The target was Antitoxin VbhA domain-containing protein.

Target sequence: METKKGMAAILEWRVRFLGEGALQEADYHRALMVAQQLEQSGRISPMEWVAMVRQANAALLGKR

Starting minibinder sequence: SSPEEIAAAIEIAKIIVRAVGELVAAGKSVEEVRKAVESGYRVLEKFLKKAEKDGVKDLAEFLRNAQDVLIEQLEVSEKRAKKRKNQ

Predicted complex (target, then binder):
């Protein structure tokens, strides 16, 4: 189901980019690129994409 | 609002967010990033006001979040510039 696939993709992305604590600037660009690819392929919605970008920003800024 | 107009607004927001993110990643000056954020924010504001007028709630919510992303990207640039200045 699309929703289950989207949730799994989001969790995998979170583990990959946010699971190690702080997000470095070099990883920020890659995190955004992967999130964009997930949305472009229809695996996540635009709203899910923007939420993920905000999570990456929070991690980069050191906000919990 | 037509499906095509909604899709276009979403694509434009993604392009703006991506372009500002690239400026941040490339180490561009805070002033350069700020100008891009201000310009992008204004573009998104026009789409947001139209989405609100047309009652397209999901698009309006998305656009508000995209505007928040731009503000956060400026904060990232400012934080990085402060670190560079101290080194």
């Amino acid at each position: 189901m699309e929703t289950k696939k989207g949730m799994a993709a989001i969790l995998e992305w979170r583990v990959r980019f946010l699971g190690e604590g702080a997000l470095q600037e070099a990883d920020y660009h890659r995190a955004l690129m992967v999130a964009q690819q997930l949305e472009q392929s229809g695996r996540i919605s635009p709203m899910e994409w923007v939420a993920m970008v905000r999570q990456a920003n929070a991690a980069l800024l050191g906000k919990r | 609002s037509s499906p095509e107009e909604i899709a276009a607004a979403i694509e434009i927001a993604k392009i703006i967010v991506r372009a500002v993110g690239e400026l941040v990643a490339a180490g561009k000056s805070v002033e350069e990033v700020r100008k891009a954020v201000e310009s992008g924010y204004r573009v998104l504001e026009k789409f947001l006001k139209k989405a609100e007028k047309d009652g397209v709630k999901d698009l309006a919510e998305f656009l508000r979040n995209a505007q928040d992303v731009l503000i956060e990207q400026l904060e990232v640039s400012e934080k990085r510039a402060k670190k560079r200045k101290n080194q």

All structures and binding effects described here were predicted by a model, and none is an experimental finding.

## Variant 1: Ala66Ser

Binder Ala66, in helix 3, only grazed target Val50. With serine there, the variant ranked about the same, and the starting design remained the incumbent. Ser66 was just as peripheral, which probably explained the tolerance. Elsewhere, binder Lys83 gained a salt bridge with target Glu25, while binder Lys79 lost its hydrogen bond to the backbone of target Leu61.

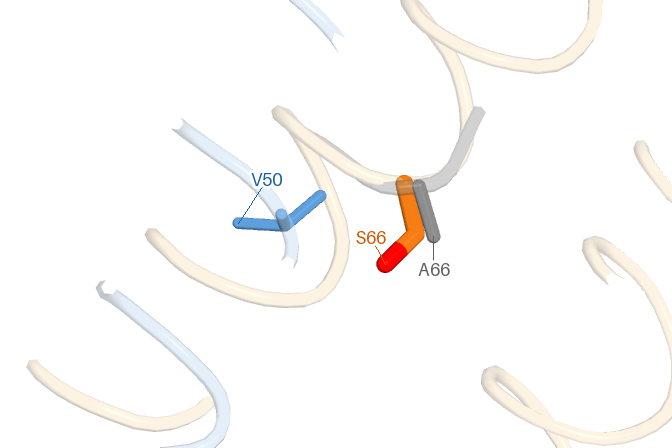
Ala66Ser beside target Val50, with the old side chain gray, the new one orange and the target blue. Dashes in these pictures mark polar contacts in a single prediction; the text goes by what most predictions agree on, which may be fewer bonds.

## Variant 2: Phe62Trp

Binder Phe62, in helix 3, lay against a hydrophobic patch of target Pro46, Met47, Trp49 and Val50. The tryptophan variant was a far poorer predicted binder. Trp62 covered the same patch and hydrogen-bonded to the Pro46 backbone, but binder Arg18 lost its hydrogen bond to target Gln36, and binder Glu61 left target Met47. The larger ring may have displaced its neighbours.

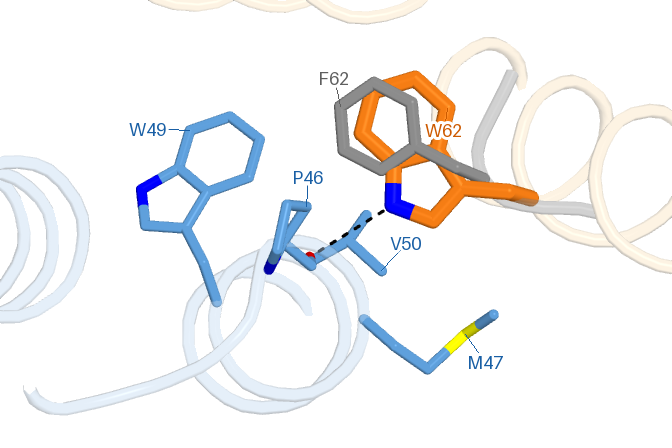
Phe62Trp with target Pro46, Met47, Trp49 and Val50.

## Variant 3: Glu61Val and Glu72Tyr

In helix 3, binder Glu61 rested on target Met47, while binder Glu72 formed a salt bridge with target Arg54 and a hydrogen bond to target Asn57. The double mutant ranked far worse. Neither new side chain could be placed reliably. Removing a charge partner of Arg54 was a plausible cause, although the mutations were not separated.

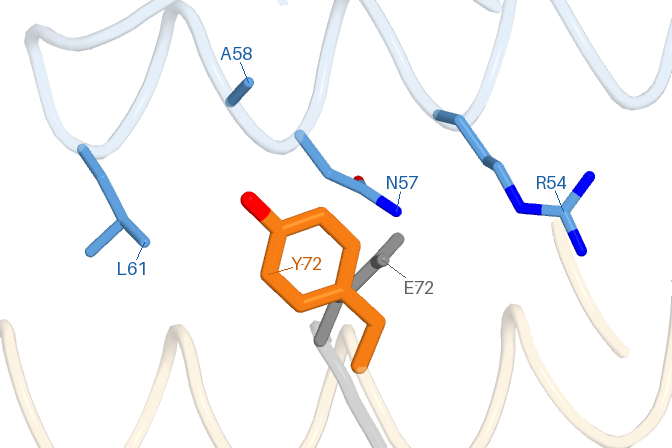
Glu72Tyr with target Arg54, Asn57, Ala58 and Leu61.

## Variant 4: Arg18Gly and Phe62Tyr

Binder Arg18, in helix 1, hydrogen-bonded to target Gln36, and binder Phe62 covered the hydrophobic patch. The modelled interface deteriorated sharply. Gly18 made no lasting contact, whereas Tyr62 still reached the whole patch. Glycine may have destabilized the helix, or the tyrosine hydroxyl may have suited the nonpolar surface poorly.

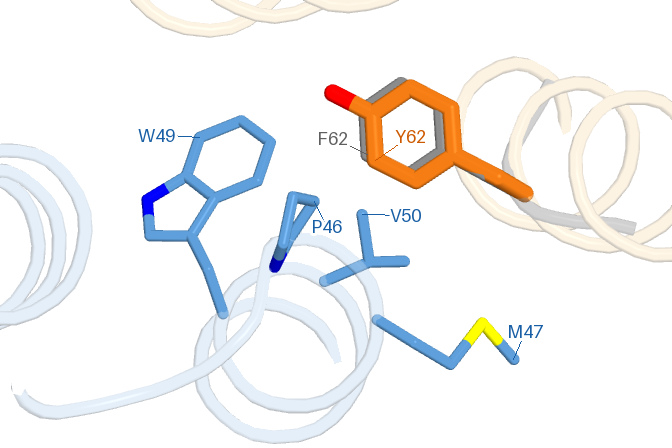
Phe62Tyr with target Pro46, Met47, Trp49 and Val50.

## Variant 5: Ile10Met, Lys14Met and Glu72Trp

In helix 1, binder Ile10 touched target Pro46, and binder Lys14 lay along target Trp49 and Glu39, pairing with the latter's charge. Binder Glu72 engaged target Arg54 and Asn57. The triple mutant was a much poorer predicted binder, with no dependable geometry for the new residues. Removing the charges facing Glu39 and Arg54 probably contributed.

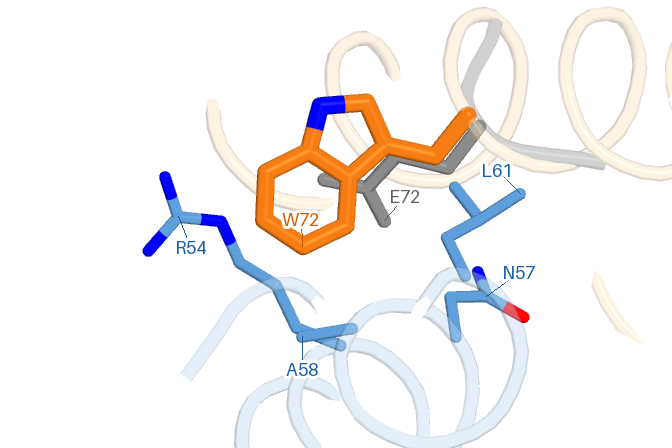
Glu72Trp with target Arg54, Asn57, Ala58 and Leu61.

## Variant 6: Lys14Phe

Binder Lys14, which touched target Trp49 and formed a salt bridge with target Glu39, was mutated alone. The variant ranked worse. Phe14 contacted target Glu39, Pro46 and Trp49, and binder Val24 reached target Tyr28, but the extra packing apparently did not repay the lost salt bridge.

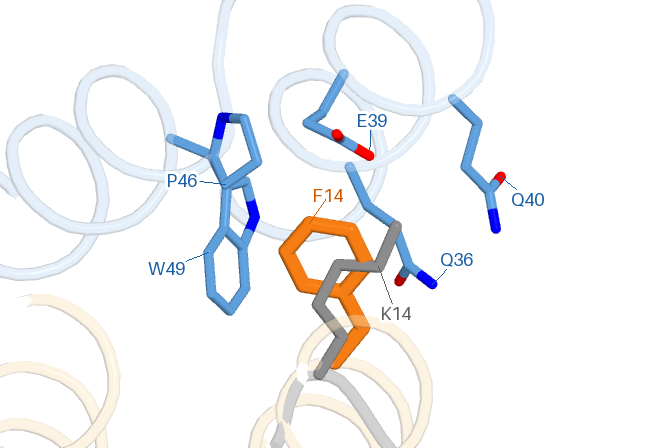
Lys14Phe with target Glu39, Pro46 and Trp49.

## Variant 7: Phe62Val

Valine replaced the binder ring that spanned target Pro46, Met47, Trp49 and Val50. The modelled interface improved, and this variant became the incumbent. Val62 touched only Pro46 and Met47. Binder Lys14 gained contact with target Gln36, and binder Arg18 traded its hydrogen bond to Gln36 for packing against target Met33. Helix 1 may have settled differently, since the reduced contact at position 62 did not itself explain the gain.

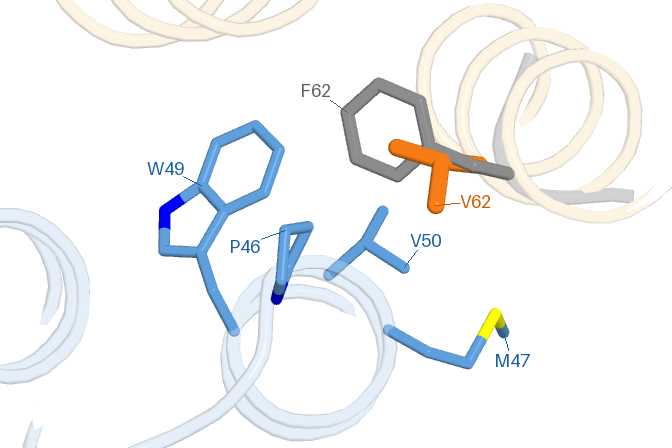
Phe62Val with target Pro46, Met47, Trp49 and Val50.

## Variant 8: Ile10Thr, Val62Leu and Asn65Ser

Binder Ile10 touched target Pro46, and binder Val62 touched target Pro46 and Met47. Binder Asn65, in helix 3, contacted target Met47 and Val50 and hydrogen-bonded to target Arg54. The combination ranked far worse. Thr10 kept its contact and Leu62 added Val50, but Ser65 retained only Val50. Serine may have been too short to reach Arg54, although its effect was not isolated.

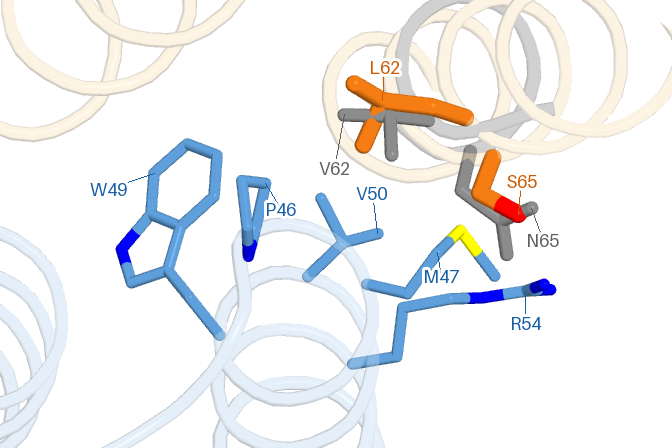
Val62Leu and Asn65Ser with target Pro46, Met47, Val50 and Arg54.

## Variant 9: Arg18Thr

In the incumbent, binder Arg18 leaned on target Met33. The threonine variant was a better predicted binder, and Thr18 was carried forward with Val62. It kept the Met33 contact and hydrogen-bonded to target Gln36. A compact side chain bearing both a methyl and a hydroxyl probably suited this partly polar surface better than a long, charged one.

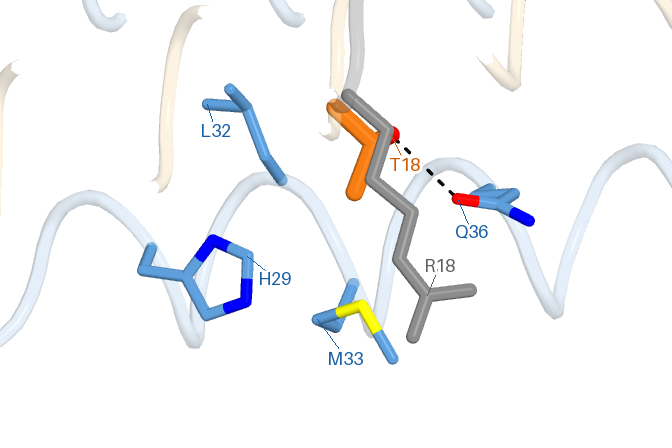
Arg18Thr with target His29, Leu32, Met33 and Gln36.

## Variant 10: Val62Phe

Binder Val62, on target Pro46 and Met47, was returned to phenylalanine. The variant ranked worse. The ring regained target Trp49 and Val50, and packing increased at target Glu25, His29 and Arg54, but binder Lys14 lost target Gln36. The result agreed with variant 7, and the broader contact offered no clear explanation.

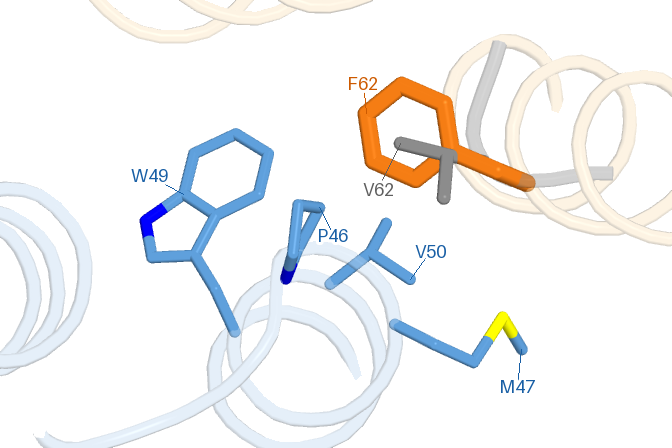
Val62Phe with target Pro46, Met47, Trp49 and Val50.

## Variant 11: Gly21Tyr

Binder Gly21, in helix 1, lay just within reach of target Tyr28, His29 and Leu32. With tyrosine, the modelled interface deteriorated greatly. Tyr21 packed against His29 and Leu32, but binder Glu22 lost His29, and binder Val24 and Gln73 lost Tyr28. Despite added packing at target Glu25 and Arg54, the ring probably wedged apart a closely fitting region.

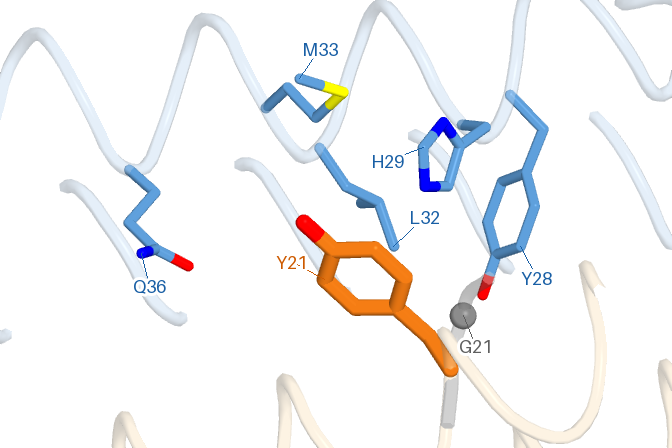
Gly21Tyr with target Tyr28, His29 and Leu32.

## Variant 12: Val17Ala

Binder Val17, in helix 1, sat against target Trp49. The alanine variant was a comparable predicted binder, and the incumbent was kept. Ala17 still reached Trp49, suggesting that valine's extra methyl groups contributed little.

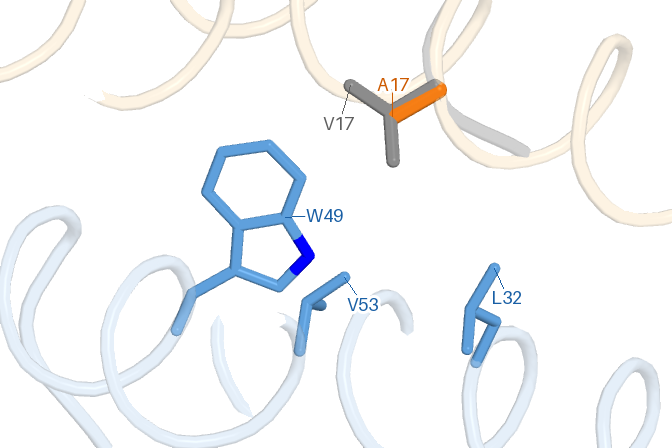
Val17Ala with target Leu32, Trp49 and Val53.

## Variant 13: Glu72Asp and Arg80Val

Binder Glu72 engaged target Arg54 and Asn57, and binder Arg80, further along helix 3, formed a salt bridge with target Glu25. The variant ranked far worse. Asp72 merely brushed Asn57, and binder Asp68 stopped packing against Arg54. Val80 still touched Glu25, whose salt bridge passed to binder Lys83. That compensation made aspartate's shorter reach the likelier cause, though an unproven one.

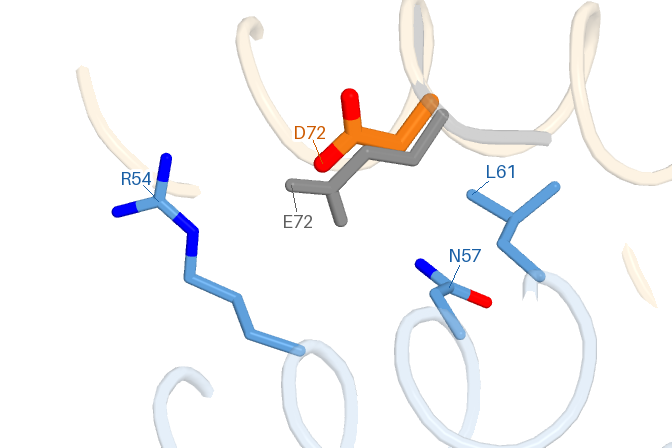
Glu72Asp with target Arg54, Asn57 and Leu61.

## Variant 14: Glu11Gln, Gln73Tyr and Glu75Ile

Binder Glu11, in helix 1, skimmed target Gln40. In helix 3, binder Gln73 hydrogen-bonded to target Tyr28, and binder Glu75 touched target Leu61 and paired with target Lys63. The variant was a far poorer predicted binder. Gln11 had no stable contact, Tyr73 lay on target Val53 and Asn57, and Ile75 kept only Leu61. Helix 1 also lost contacts with target Gln36. The forfeited polar interactions probably outweighed the new packing.

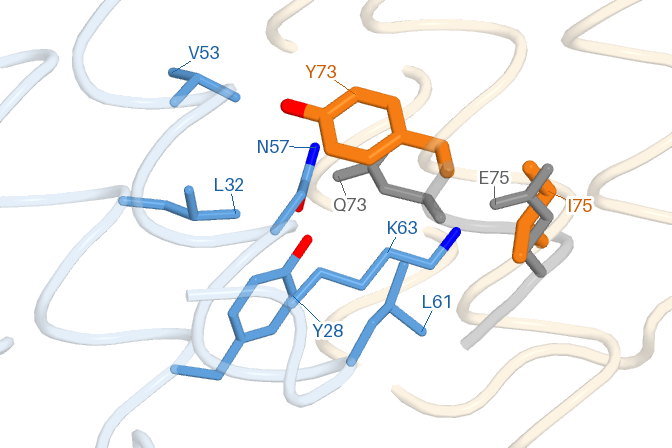
Gln73Tyr and Glu75Ile with target Tyr28, Val53, Asn57, Leu61 and Lys63.

## Variant 15: Val62Tyr, Asn65Phe and Glu72Tyr

Binder Val62 contacted target Pro46 and Met47, binder Asn65 target Val50 and Arg54, and binder Glu72 target Arg54 and Asn57. With all three made aromatic, the modelled interface deteriorated severely. The positions of the rings were uncertain, so crowding and the loss of polar partners for Arg54 could only be suspected.

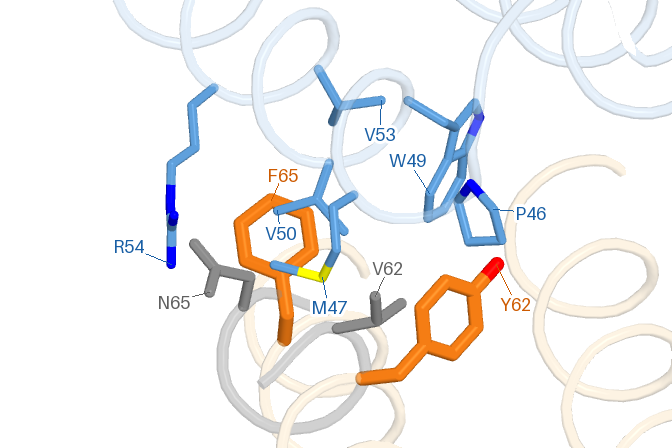
Asn65Phe and Val62Tyr with target Pro46, Met47, Val50 and Arg54.

## Variant 16: Ala25Lys and Val62Phe

Binder Ala25, in helix 1, scarcely reached target His29, and binder Val62 touched target Pro46 and Met47. The pair ranked better and joined Thr18 in the new incumbent. Lys25 lay against His29, Phe62 covered the full hydrophobic patch, and helix 3 gained packing at target Glu25, Tyr28 and Arg54. Binder Lys14 and Thr18 lost interactions with target Gln36, and binder Glu22 left His29. Because Val62Phe alone had ranked worse on the same incumbent, Lys25 appeared to make the difference, perhaps through its longer reach.

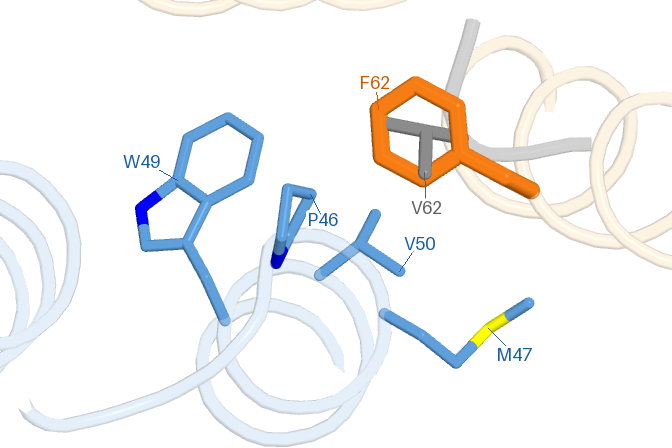
Val62Phe with target Pro46, Met47, Trp49 and Val50.

## Variant 17: Phe62Met

Binder Phe62 again spanned target Pro46, Met47, Trp49 and Val50. Methionine gave a poorer predicted binder. Met62 reached only Pro46 and Met47, and binder Asn65 lost Val50. Valine had been favored earlier with the same reduced footprint, so methionine's flexibility or the changed background may have mattered more than coverage.

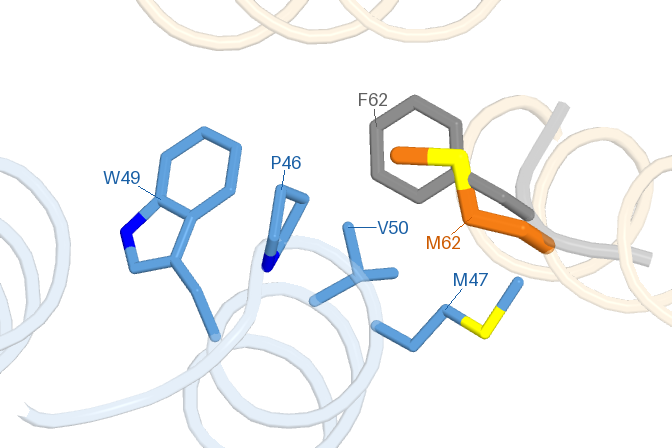
Phe62Met with target Pro46, Met47, Trp49 and Val50.

## Variant 18: Thr18Ile, Ala66Ser and Arg80Leu

Binder Thr18 now made only glancing contact with target Gln36 and Trp49, as did binder Ala66 with target Val50. Binder Arg80 lay against target Glu25 in a salt bridge. The modelled interface improved, and all three mutations were kept. Ile18 packed against Gln36 and Trp49, Ser66 stayed peripheral, and Leu80 touched Glu25 without the charge pairing. Closer packing by Ile18 was a plausible reason, but its effect was not separated from the others.

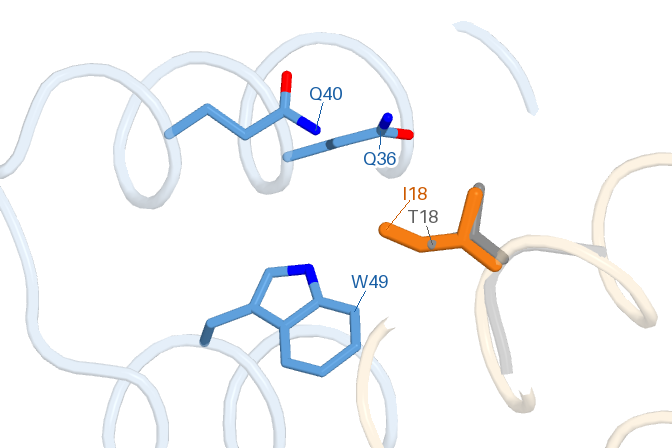
Thr18Ile with target Gln36, Gln40 and Trp49.

## Final design and predicted preferences

Variant 18 was the best overall and a far better predicted binder than the start, from which it differed by Arg18Ile, Ala25Lys, Ala66Ser and Arg80Leu.

Final sequence: SSPEEIAAAIEIAKIIVIAVGELVKAGKSVEEVRKAVESGYRVLEKFLKKAEKDGVKDLAEFLRNSQDVLIEQLEVSEKLAKKRKNQ

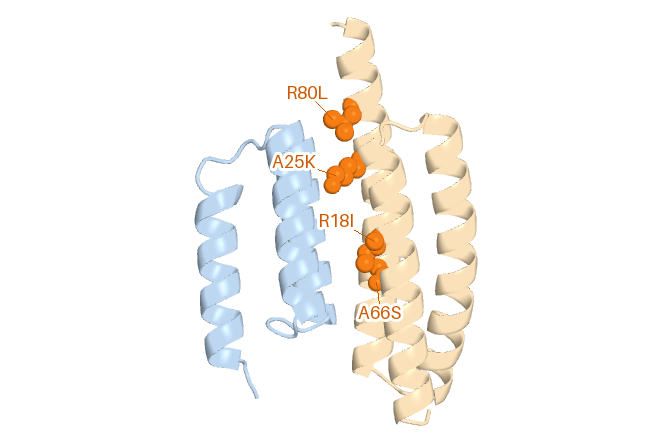
The final complex, with the target pale blue, the binder pale orange and side chains that differ from the start as orange spheres.

On helix 3, the predictions favored nonpolar packing interspersed with matched polar groups. Binder position 62 suited phenylalanine or valine, depending on background, against the patch around target Pro46 and Met47. Binder Asn65, Asp68 and Glu72 surrounded target Arg54, and binder Glu75 paired with target Lys63. Every variant that altered Glu72 ranked far worse, although each carried other mutations. Binder Val69 and Val76, which were never varied, covered target Val53, Leu60 and Leu61, and position 80 did not appear to need a charge.

On helix 1, the predictions favored lysine at position 14 opposite target Glu39, a compact branched residue at 18 near target Gln36, and, alongside Phe62, lysine at 25 against target His29. Exchanges between small residues were tolerated at binder positions 17 and 66. The predictions disfavored a large ring in place of binder Gly21, tryptophan or methionine at 62, and combinations that stripped target Arg54 of its polar partners.